The target is a nucleoside diphosphate kinase regulator from Alphaproteobacteria, or possibly one domain of it, and the binder is an antibody Fv.

Target sequence: MMNTQNQNPKNTEDPPVLLDATQMERLYGMAESLSVREPDVAEQLLNELNRAAVVAPGDLPHGVVTIGSSVTYFDETSQSEKTVTVVLPTDANIASQRISVLTPIGAALIGLAEGSAINWQTRNGEVRKLTITRVSPPGSDQV

Starting design: VH: QVQLKQSDAELVKPGASVKISCKASGYSTTFIQIHWVKQKPEQGLDWIGYIRLRSGKSKYNEKFKDKVTLTADKSSSTASMHLNSLTSEDSAVYFCKRENNYYFYWGQGTTLTVSS VL: DILMTQSHKFMSTSVGDRVSITCKASQDIINPPAWYQQKPGRSPKVLIYSASNRYTGVPDRFTGSGSGTDFTLTISNVQSEDLTDYFCQQKDGFLLTFGVGTKLELK

A model of the two together, with the target as the first chain:
Amino acid sequence: MMNTQNQNPKNTEDPPVLLDATQMERLYGMAESLSVREPDVAEQLLNELNRAAVVAPGDLPHGVVTIGSSVTYFDETSQSEKTVTVVLPTDANIASQRISVLTPIGAALIGLAEGSAINWQTRNGEVRKLTITRVSPPGSDQV
Amino acid sequence: QVQLKQSDAELVKPGASVKISCKASGYSTTFIQIHWVKQKPEQGLDWIGYIRLRSGKSKYNEKFKDKVTLTADKSSSTASMHLNSLTSEDSAVYFCKRENNYYFYWGQGTTLTVSS
Amino acid sequence: DILMTQSHKFMSTSVGDRVSITCKASQDIINPPAWYQQKPGRSPKVLIYSASNRYTGVPDRFTGSGSGTDFTLTISNVQSEDLTDYFCQQKDGFLLTFGVGTKLELK
């Protein structure tokens, strides 16, 4: 039986991105529906989704960021650690650290595993490096 | 794993048009974005553009915008490249390709020969 | 648009040598490049993705390195089957850019 650490070799610059088919369908449809009104947002999300390997529903390894996941990451630029929950836009609340998957950081996190590091680009072109130290998947503590 | 199979080599006359196809098969073909690349003999690779199989939305390298039209048939998971007003400069091997950070698939290439 | 420059179109080497092929981006890139090998009449085959990750089945004599704008494919202990073409590719959003390629030849 494969686990997340064996399936997703650690890579500080371009880690594997994994999504199950259900989440991929949801996120891809969201990006397509935004392409007229918010073309730059849609493009960024589609770029991240294009990086993904798609697995069957139920085959997504533990520790992979999905909608509802709580993600702890280290920002190498600010030298600080942050914890956010990646959510749908309607559930976003910055005060509660709930960020939309449509934000640059939310889109960059989706599909990544614990231990992954990524570079991402801010709206003004600055490249920043983040390391994911912990992922708490949604539904793992639900009944 | 996704496989890409391209249509056979073409021999056409100057001024004609041609269609080169690329059929994707395997798991999750719905989400595939097909890129097209031109390679002339002993030369490098030129990116032509891409098309999304699901939506048919495409983008072109400006260099090829007036030469190439990309289309997609979602039900058959097939992308097609249409080249118009052919000249000898269009003689090349054309590849379709798909990649993400995990899979890097190329079609076998389609040789186009434009000969008077 | 990001340009990928391979400064040597041809490089000479001998079987058993160590050779390094370079690729330089015109600006810092977020998506580190892939390296491809292409034999005459064949489709390109990926060797390295994300600058440094060896693709499945690729011999460990092929290594990739680099960051920012400067990237290197290194072939240790060159074999006769390695005497062919190599090029880098980067992706900026959905736009692909290829290096012009480096042909590795017998000295």

The site spans a helical face around M24, E25 and Y28, a second helical stretch from E43 to R51, the strand A53 to V55, and a loop near the N-terminus. Binder residues carry H: for heavy chain or L: for light chain, numbered sequentially along each, and target residues have no prefix. All structures and outcomes here are computed predictions, with no measured affinities behind them.

## Mutant 1

H:S28A + H:I32Y is predicted to bind much better than the starting design. In CDR-H1, alanine rests against V54 as serine did, and its methyl may suit that nonpolar neighbour better. Position H:32 has no lasting contact with either side chain. The pose shifts and H:Y103 loses its packing against A53, so the contacts hardly explain the size of the gain. Both edits carry forward, making this the current lead.

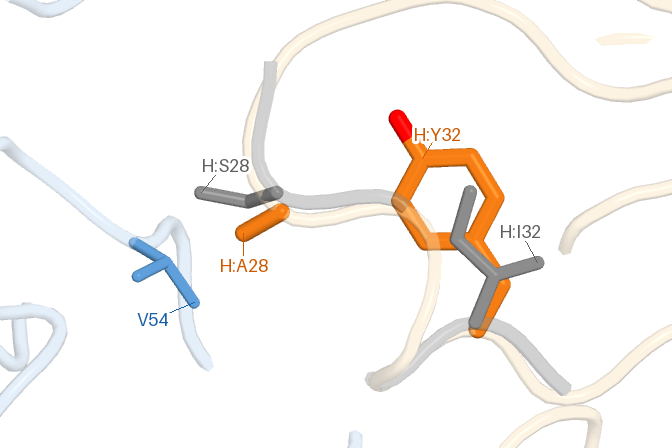
H:S28A + H:I32Y near target V54, with old side chains gray, new ones orange and target residues blue. Throughout, dashed lines are the polar contacts of just the one model drawn; the discussion ignores those that don't recur across predictions.

## Mutant 2

H:R54N + L:N53K is predicted to be severely damaging. In the current lead, H:R54 in CDR-H2 forms salt bridges with E25 and E32 and lies against Y28, while L:N53 only grazes N11. The mutant cannot be placed reliably on the target. Short, neutral asparagine cannot replace arginine between these acids, which makes it the likelier culprit. The current lead stays.

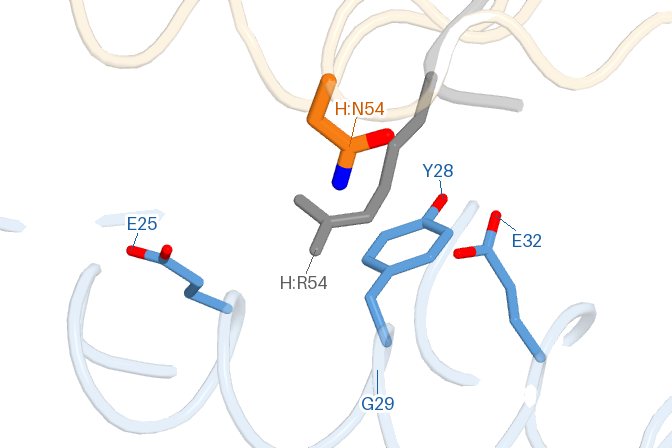
H:R54N with target E25, Y28, G29 and E32.

## Mutant 3

With H:F31W + H:R52L, the design is predicted to bind far worse and is dropped. H:F31 had nestled against M24, E25 and Y28, while H:R52 paired with E43 and lay along L46. No dependable binding mode emerges. Tryptophan may be too bulky, and leucine cannot form the salt bridge, so either could be responsible.

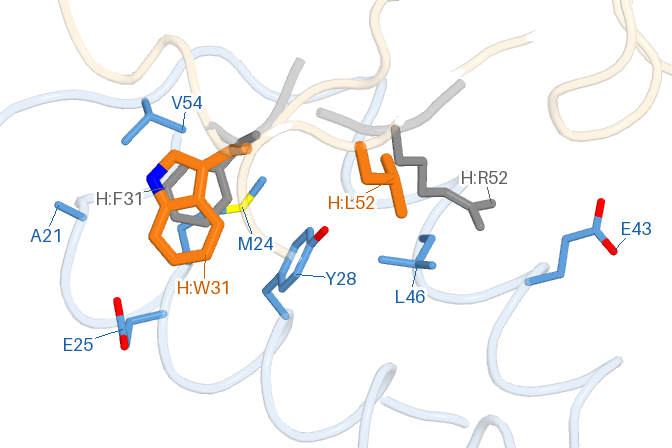
H:F31W + H:R52L with target residues including M24, Y28, E43 and L46.

## Mutant 4

L:Y49R + L:N53V is predicted to be tolerated, with essentially no change. The framework tyrosine had no regular partner, and arginine merely brushes E13 and D14. Valine in CDR-L2 trades a faint contact with N11 for packing against E13. In the shifted pose, H:R98 hydrogen-bonds to the N50 backbone. New contacts evidently need not bring a net gain, and neither edit is kept.

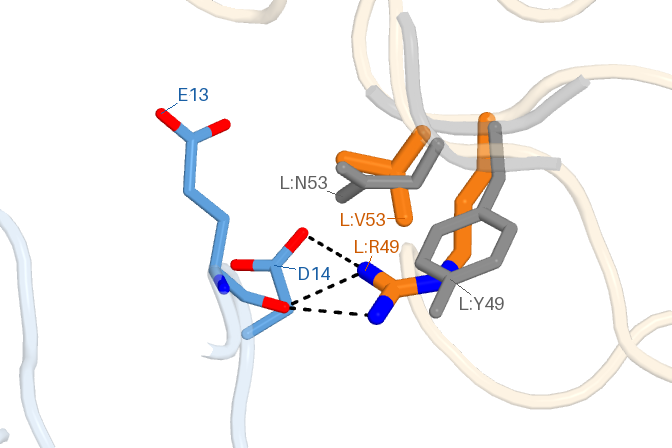
L:Y49R + L:N53V near target E13 and D14, with the old binder laid onto the new pose.

## Mutant 5

The pair H:Q33K + H:Y103E is predicted to be advantageous. Glutamine at H:33 hardly reached N50, whereas the longer lysine hydrogen-bonds to N47, lies against N50 and bonds to it through the backbone. H:103 only skims A53, before and after. As the pose adjusts, H:Y32 settles against N50 and V54 and hydrogen-bonds to the A52 backbone. The contacts point to lysine, though it is not tested alone. This becomes the current lead.

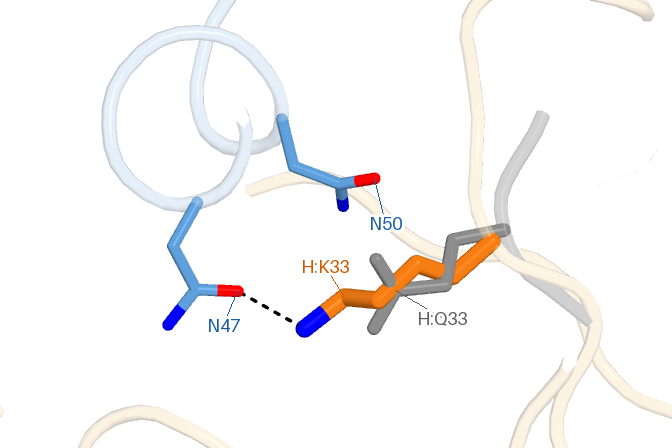
H:Q33K with target N47 and N50.

## Mutant 6

H:Y27M + H:Y50H is predicted to bind much worse. H:Y27 had covered V54 and V55 and hydrogen-bonded to the V55 backbone, while H:Y50 just reached E43. The mutant has no convincing placement. Methionine offers neither ring nor hydroxyl to the strand, a plausible cause, although histidine may contribute. Both tyrosines stay.

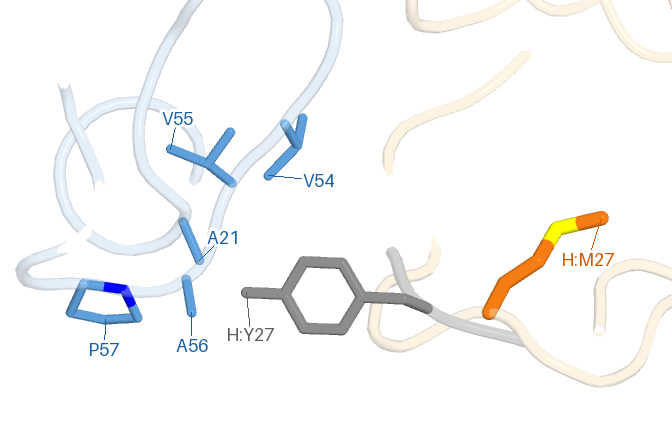
H:Y27M near target V54, V55 and A56, with the mutant laid onto the earlier design's pose.

## Mutant 7

H:K33Q + H:Y102G is predicted to be damaging. Glutamine returns to skimming N50, and glycine in CDR-H3 gives up the tyrosine's packing on P16 and V17 and its hydrogen bond to the V17 backbone. The pose moves and H:Y32 loses the contacts that arrived with the lysine, suggesting these neighbours work together. New packing by L:F94 against L46 and N50 does not compensate, and the current lead holds.

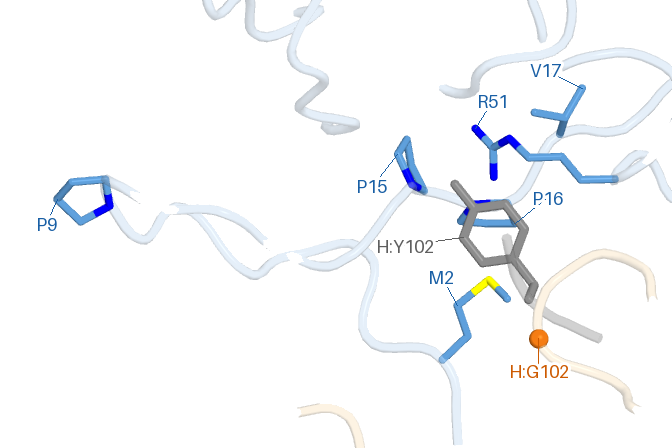
H:Y102G with target residues including P15, P16 and V17.

## Mutant 8

For H:A28S + H:F31Y, the prediction is far worse binding, and neither edit is retained. Serine still meets V54, and tyrosine preserves the ring's packing on M24, E25 and Y28 while adding a hydrogen bond to E25. The pose shifts, H:Y102 bonds to the P15 backbone, and H:R52 loses packing against E43. These contacts poorly explain so large a loss. Undoing the alanine from mutant 1 is one possible cause.

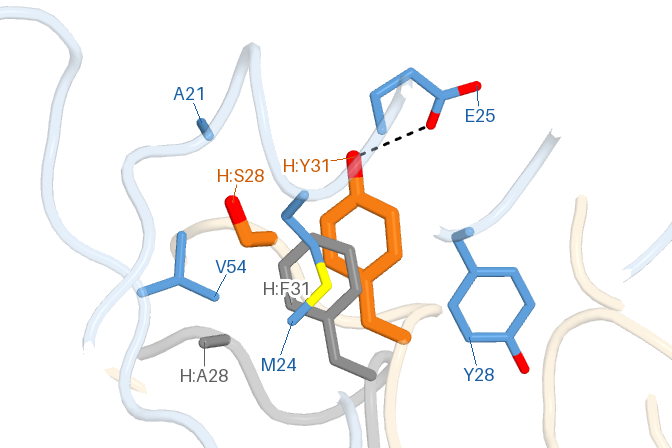
H:A28S + H:F31Y with target residues including M24, E25, Y28 and V54.

## Mutant 9

H:N100D + H:Y105L + L:I30L is predicted to be strongly damaging. H:N100 had leaned on R51 and A52 and hydrogen-bonded to the A52 backbone. Aspartate, which lacks the amide donor, only grazes N50. In CDR-L1, leucine loses isoleucine's fit against N119, Q121 and V127, while H:105 has no stable contact either way. The altered pose gains contacts, including an H:K57 salt bridge to E43, but loses others, including that of H:R54 to E32. The mutant is set aside.

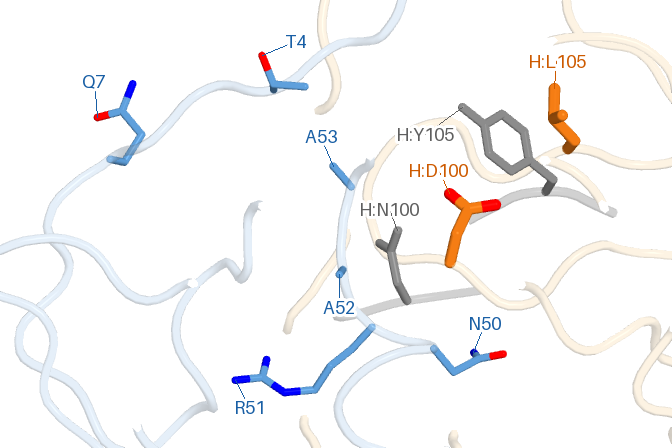
H:N100D + H:Y105L with target residues including N50, R51 and A52.

## Mutant 10

H:F31K + L:I30R is predicted to bind far worse than the current lead, which stands. Phenylalanine had packed against M24, E25 and Y28, and isoleucine against N119, Q121 and V127. With both replaced by flexible, charged side chains, no reliable pose is found. The acid nearby, E25, apparently does not suffice to accommodate this pair.

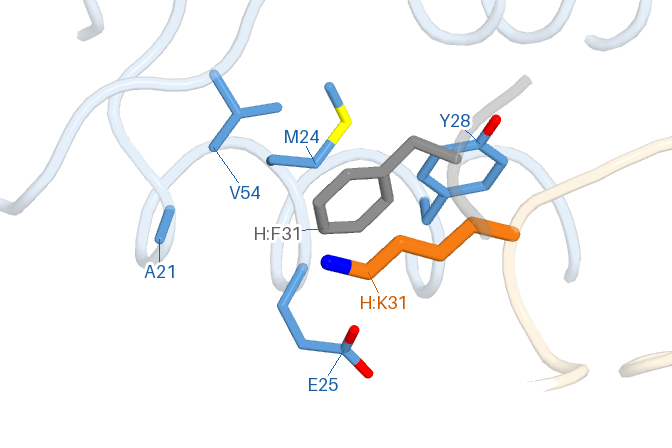
H:F31K with target residues including M24, E25 and Y28.

## Mutant 11

A heavily damaging effect is predicted for H:F31H + H:Y105D. The complex is too uncertain to read new contacts from. Histidine is smaller and more polar than phenylalanine and may cover M24 and Y28 poorly. H:Y105 had no consistent target contact, but a charge there could disturb the antibody itself. Neither edit goes forward.

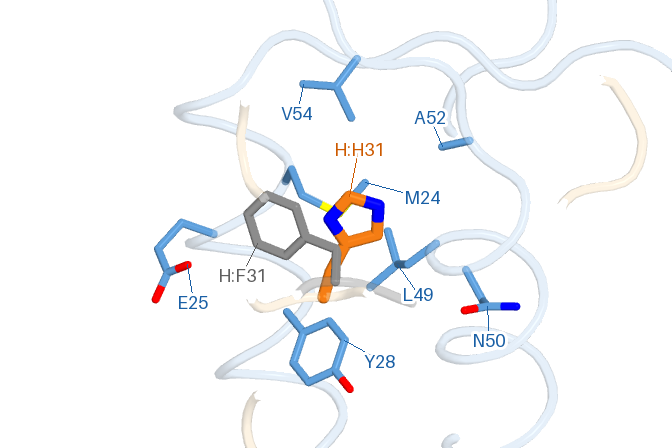
H:F31H with target residues including M24, E25 and Y28.

## Mutant 12

H:T30L + H:F31Y + L:G93D is predicted to bind better and becomes the current lead. Tyrosine again keeps the ring contacts and hydrogen-bonds to E25. Leucine at H:30, like threonine, only brushes Y28, and aspartate at L:93 loses glycine's backbone hydrogen bond to N47. H:R54 gains packing against E32 as H:R52 loses packing against E43. Since H:F31Y also appears in mutant 8, the accompanying edits clearly matter, and its hydrogen bond alone cannot take the credit.

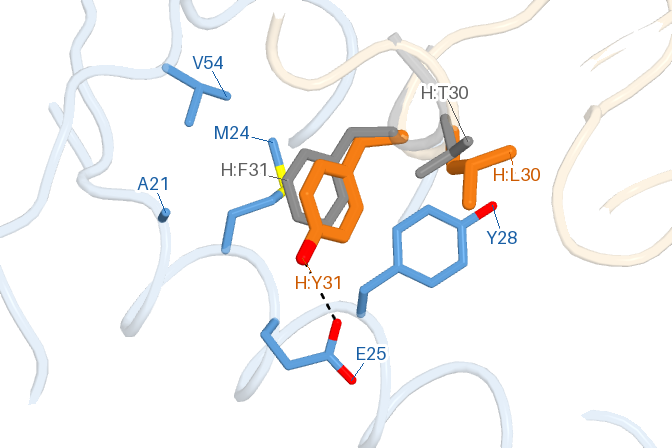
H:T30L + H:F31Y with target residues including M24, E25 and Y28.

## Mutant 13

H:T29S + L:D92N + L:L96Q is predicted to bind worse and is not kept. None of these positions holds a steady contact before or after. Yet H:Y27 loses its packing on V54 and V55, and L:F94 on N47, so the edits may act indirectly through the shapes of the loops.

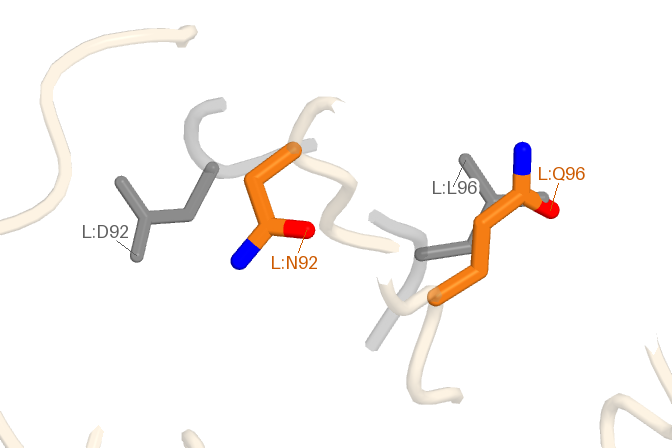
L:D92N + L:L96Q, with no target residue close enough to draw.

## Mutant 14

L:D28N + L:D92N + L:L96Q is predicted to be neutral, leaving the current lead in place. Again the edited residues do not engage the target, and L:F94 comes away from N47. H:Y27 keeps its contacts this time, which casts suspicion on H:T29S in mutant 13.

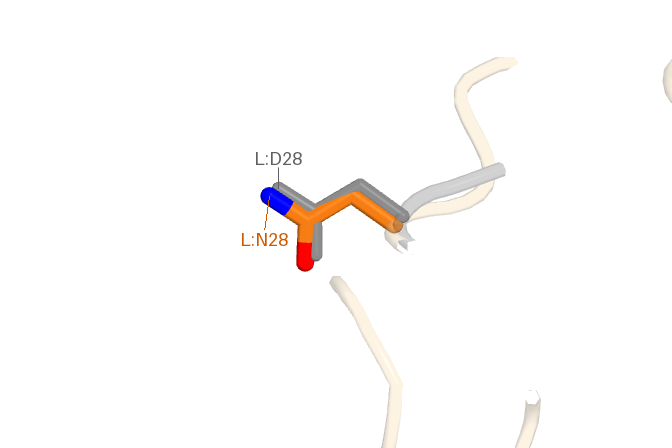
L:D28N, with no target residue close enough to draw.

## Mutant 15

H:T29S + H:L53P is predicted to be tolerated, with no real gain, and is not adopted. Neither position contacts the target steadily, in old or new form, though H:Y27 loses its packing on V55. Serine at H:29 may loosen that nearby ring, but it does not always worsen the outcome.

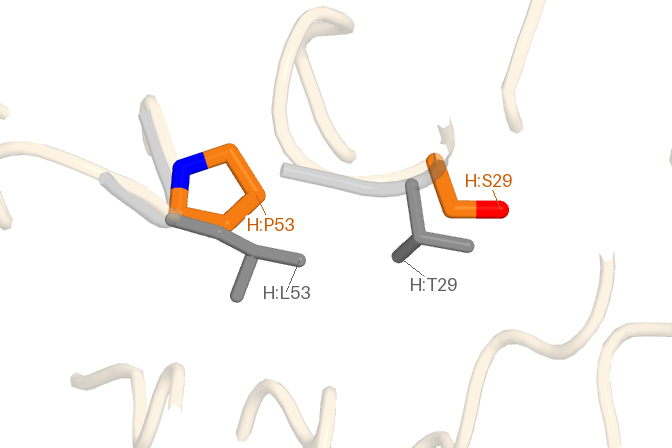
H:T29S + H:L53P, with no target residue close enough to draw.

## Mutant 16

H:Y31L + L:I30P is predicted to bind much worse. Leucine still reaches M24 and Y28 but loses both the packing and the hydrogen bond with E25. Proline abandons N119, Q121 and V127. The pose shifts, and H:K33 and H:E99 lose their hold on N50. With both patches disturbed, the blame cannot be divided, and the current lead remains.

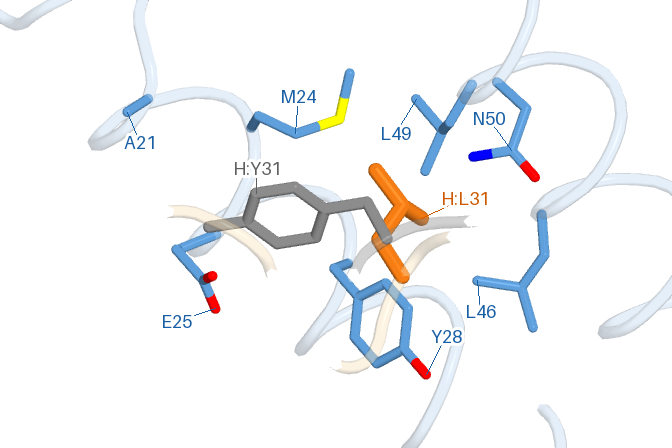
H:Y31L with target residues including M24, E25, Y28 and N50.

## What the target wants

The best design overall is mutant 12, which carries H:S28A + H:T30L + H:F31Y + H:I32Y + H:Q33K + H:Y103E + L:G93D. It is predicted to bind far better than the start, with a confidently modelled interface.

Final design: VH: QVQLKQSDAELVKPGASVKISCKASGYATLYYKIHWVKQKPEQGLDWIGYIRLRSGKSKYNEKFKDKVTLTADKSSSTASMHLNSLTSEDSAVYFCKRENNYEFYWGQGTTLTVSS VL: DILMTQSHKFMSTSVGDRVSITCKASQDIINPPAWYQQKPGRSPKVLIYSASNRYTGVPDRFTGSGSGTDFTLTISNVQSEDLTDYFCQQKDDFLLTFGVGTKLELK

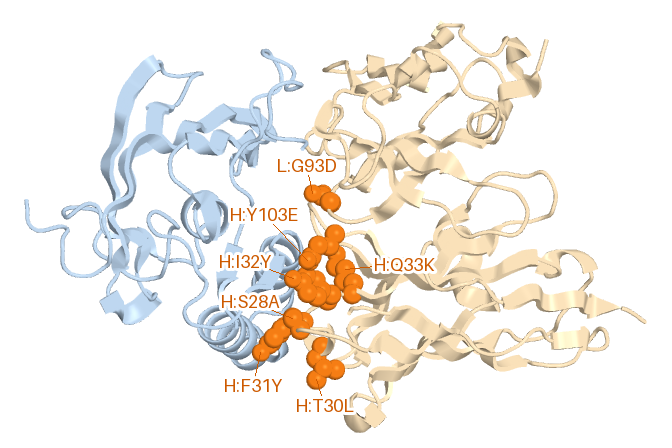
The final complex, with the target pale blue, the binder pale orange and side chains that differ from the start as orange spheres.

The edits came in groups, so preferences at single positions are inferences. The predictions favor an interface carried mainly by the heavy chain. The strand around V54 suits tyrosine at H:27 and small, nonpolar alanine at H:28. The M24, E25 and Y28 patch suits phenylalanine or tyrosine at H:31, depending on the other edits. Arginines at H:52 and H:54 answer the acids E43, E25 and E32.

Around N47 to A52, the favored partners are tyrosine at H:32, lysine at H:33 and asparagine at H:100, which combine packing with hydrogen bonds. At the edges, H:Y102 covers P16 and V17, and L:I30 fits against N119, Q121 and V127.

The predictions argue against removing either arginine's charge, stripping the rings from H:27 or H:102, or putting an acid at H:100. Every mutant with tryptophan, histidine, lysine or leucine at H:31, or with L:I30 replaced, is predicted to bind far worse. Edits confined to positions with little or no target contact bring no predicted gain.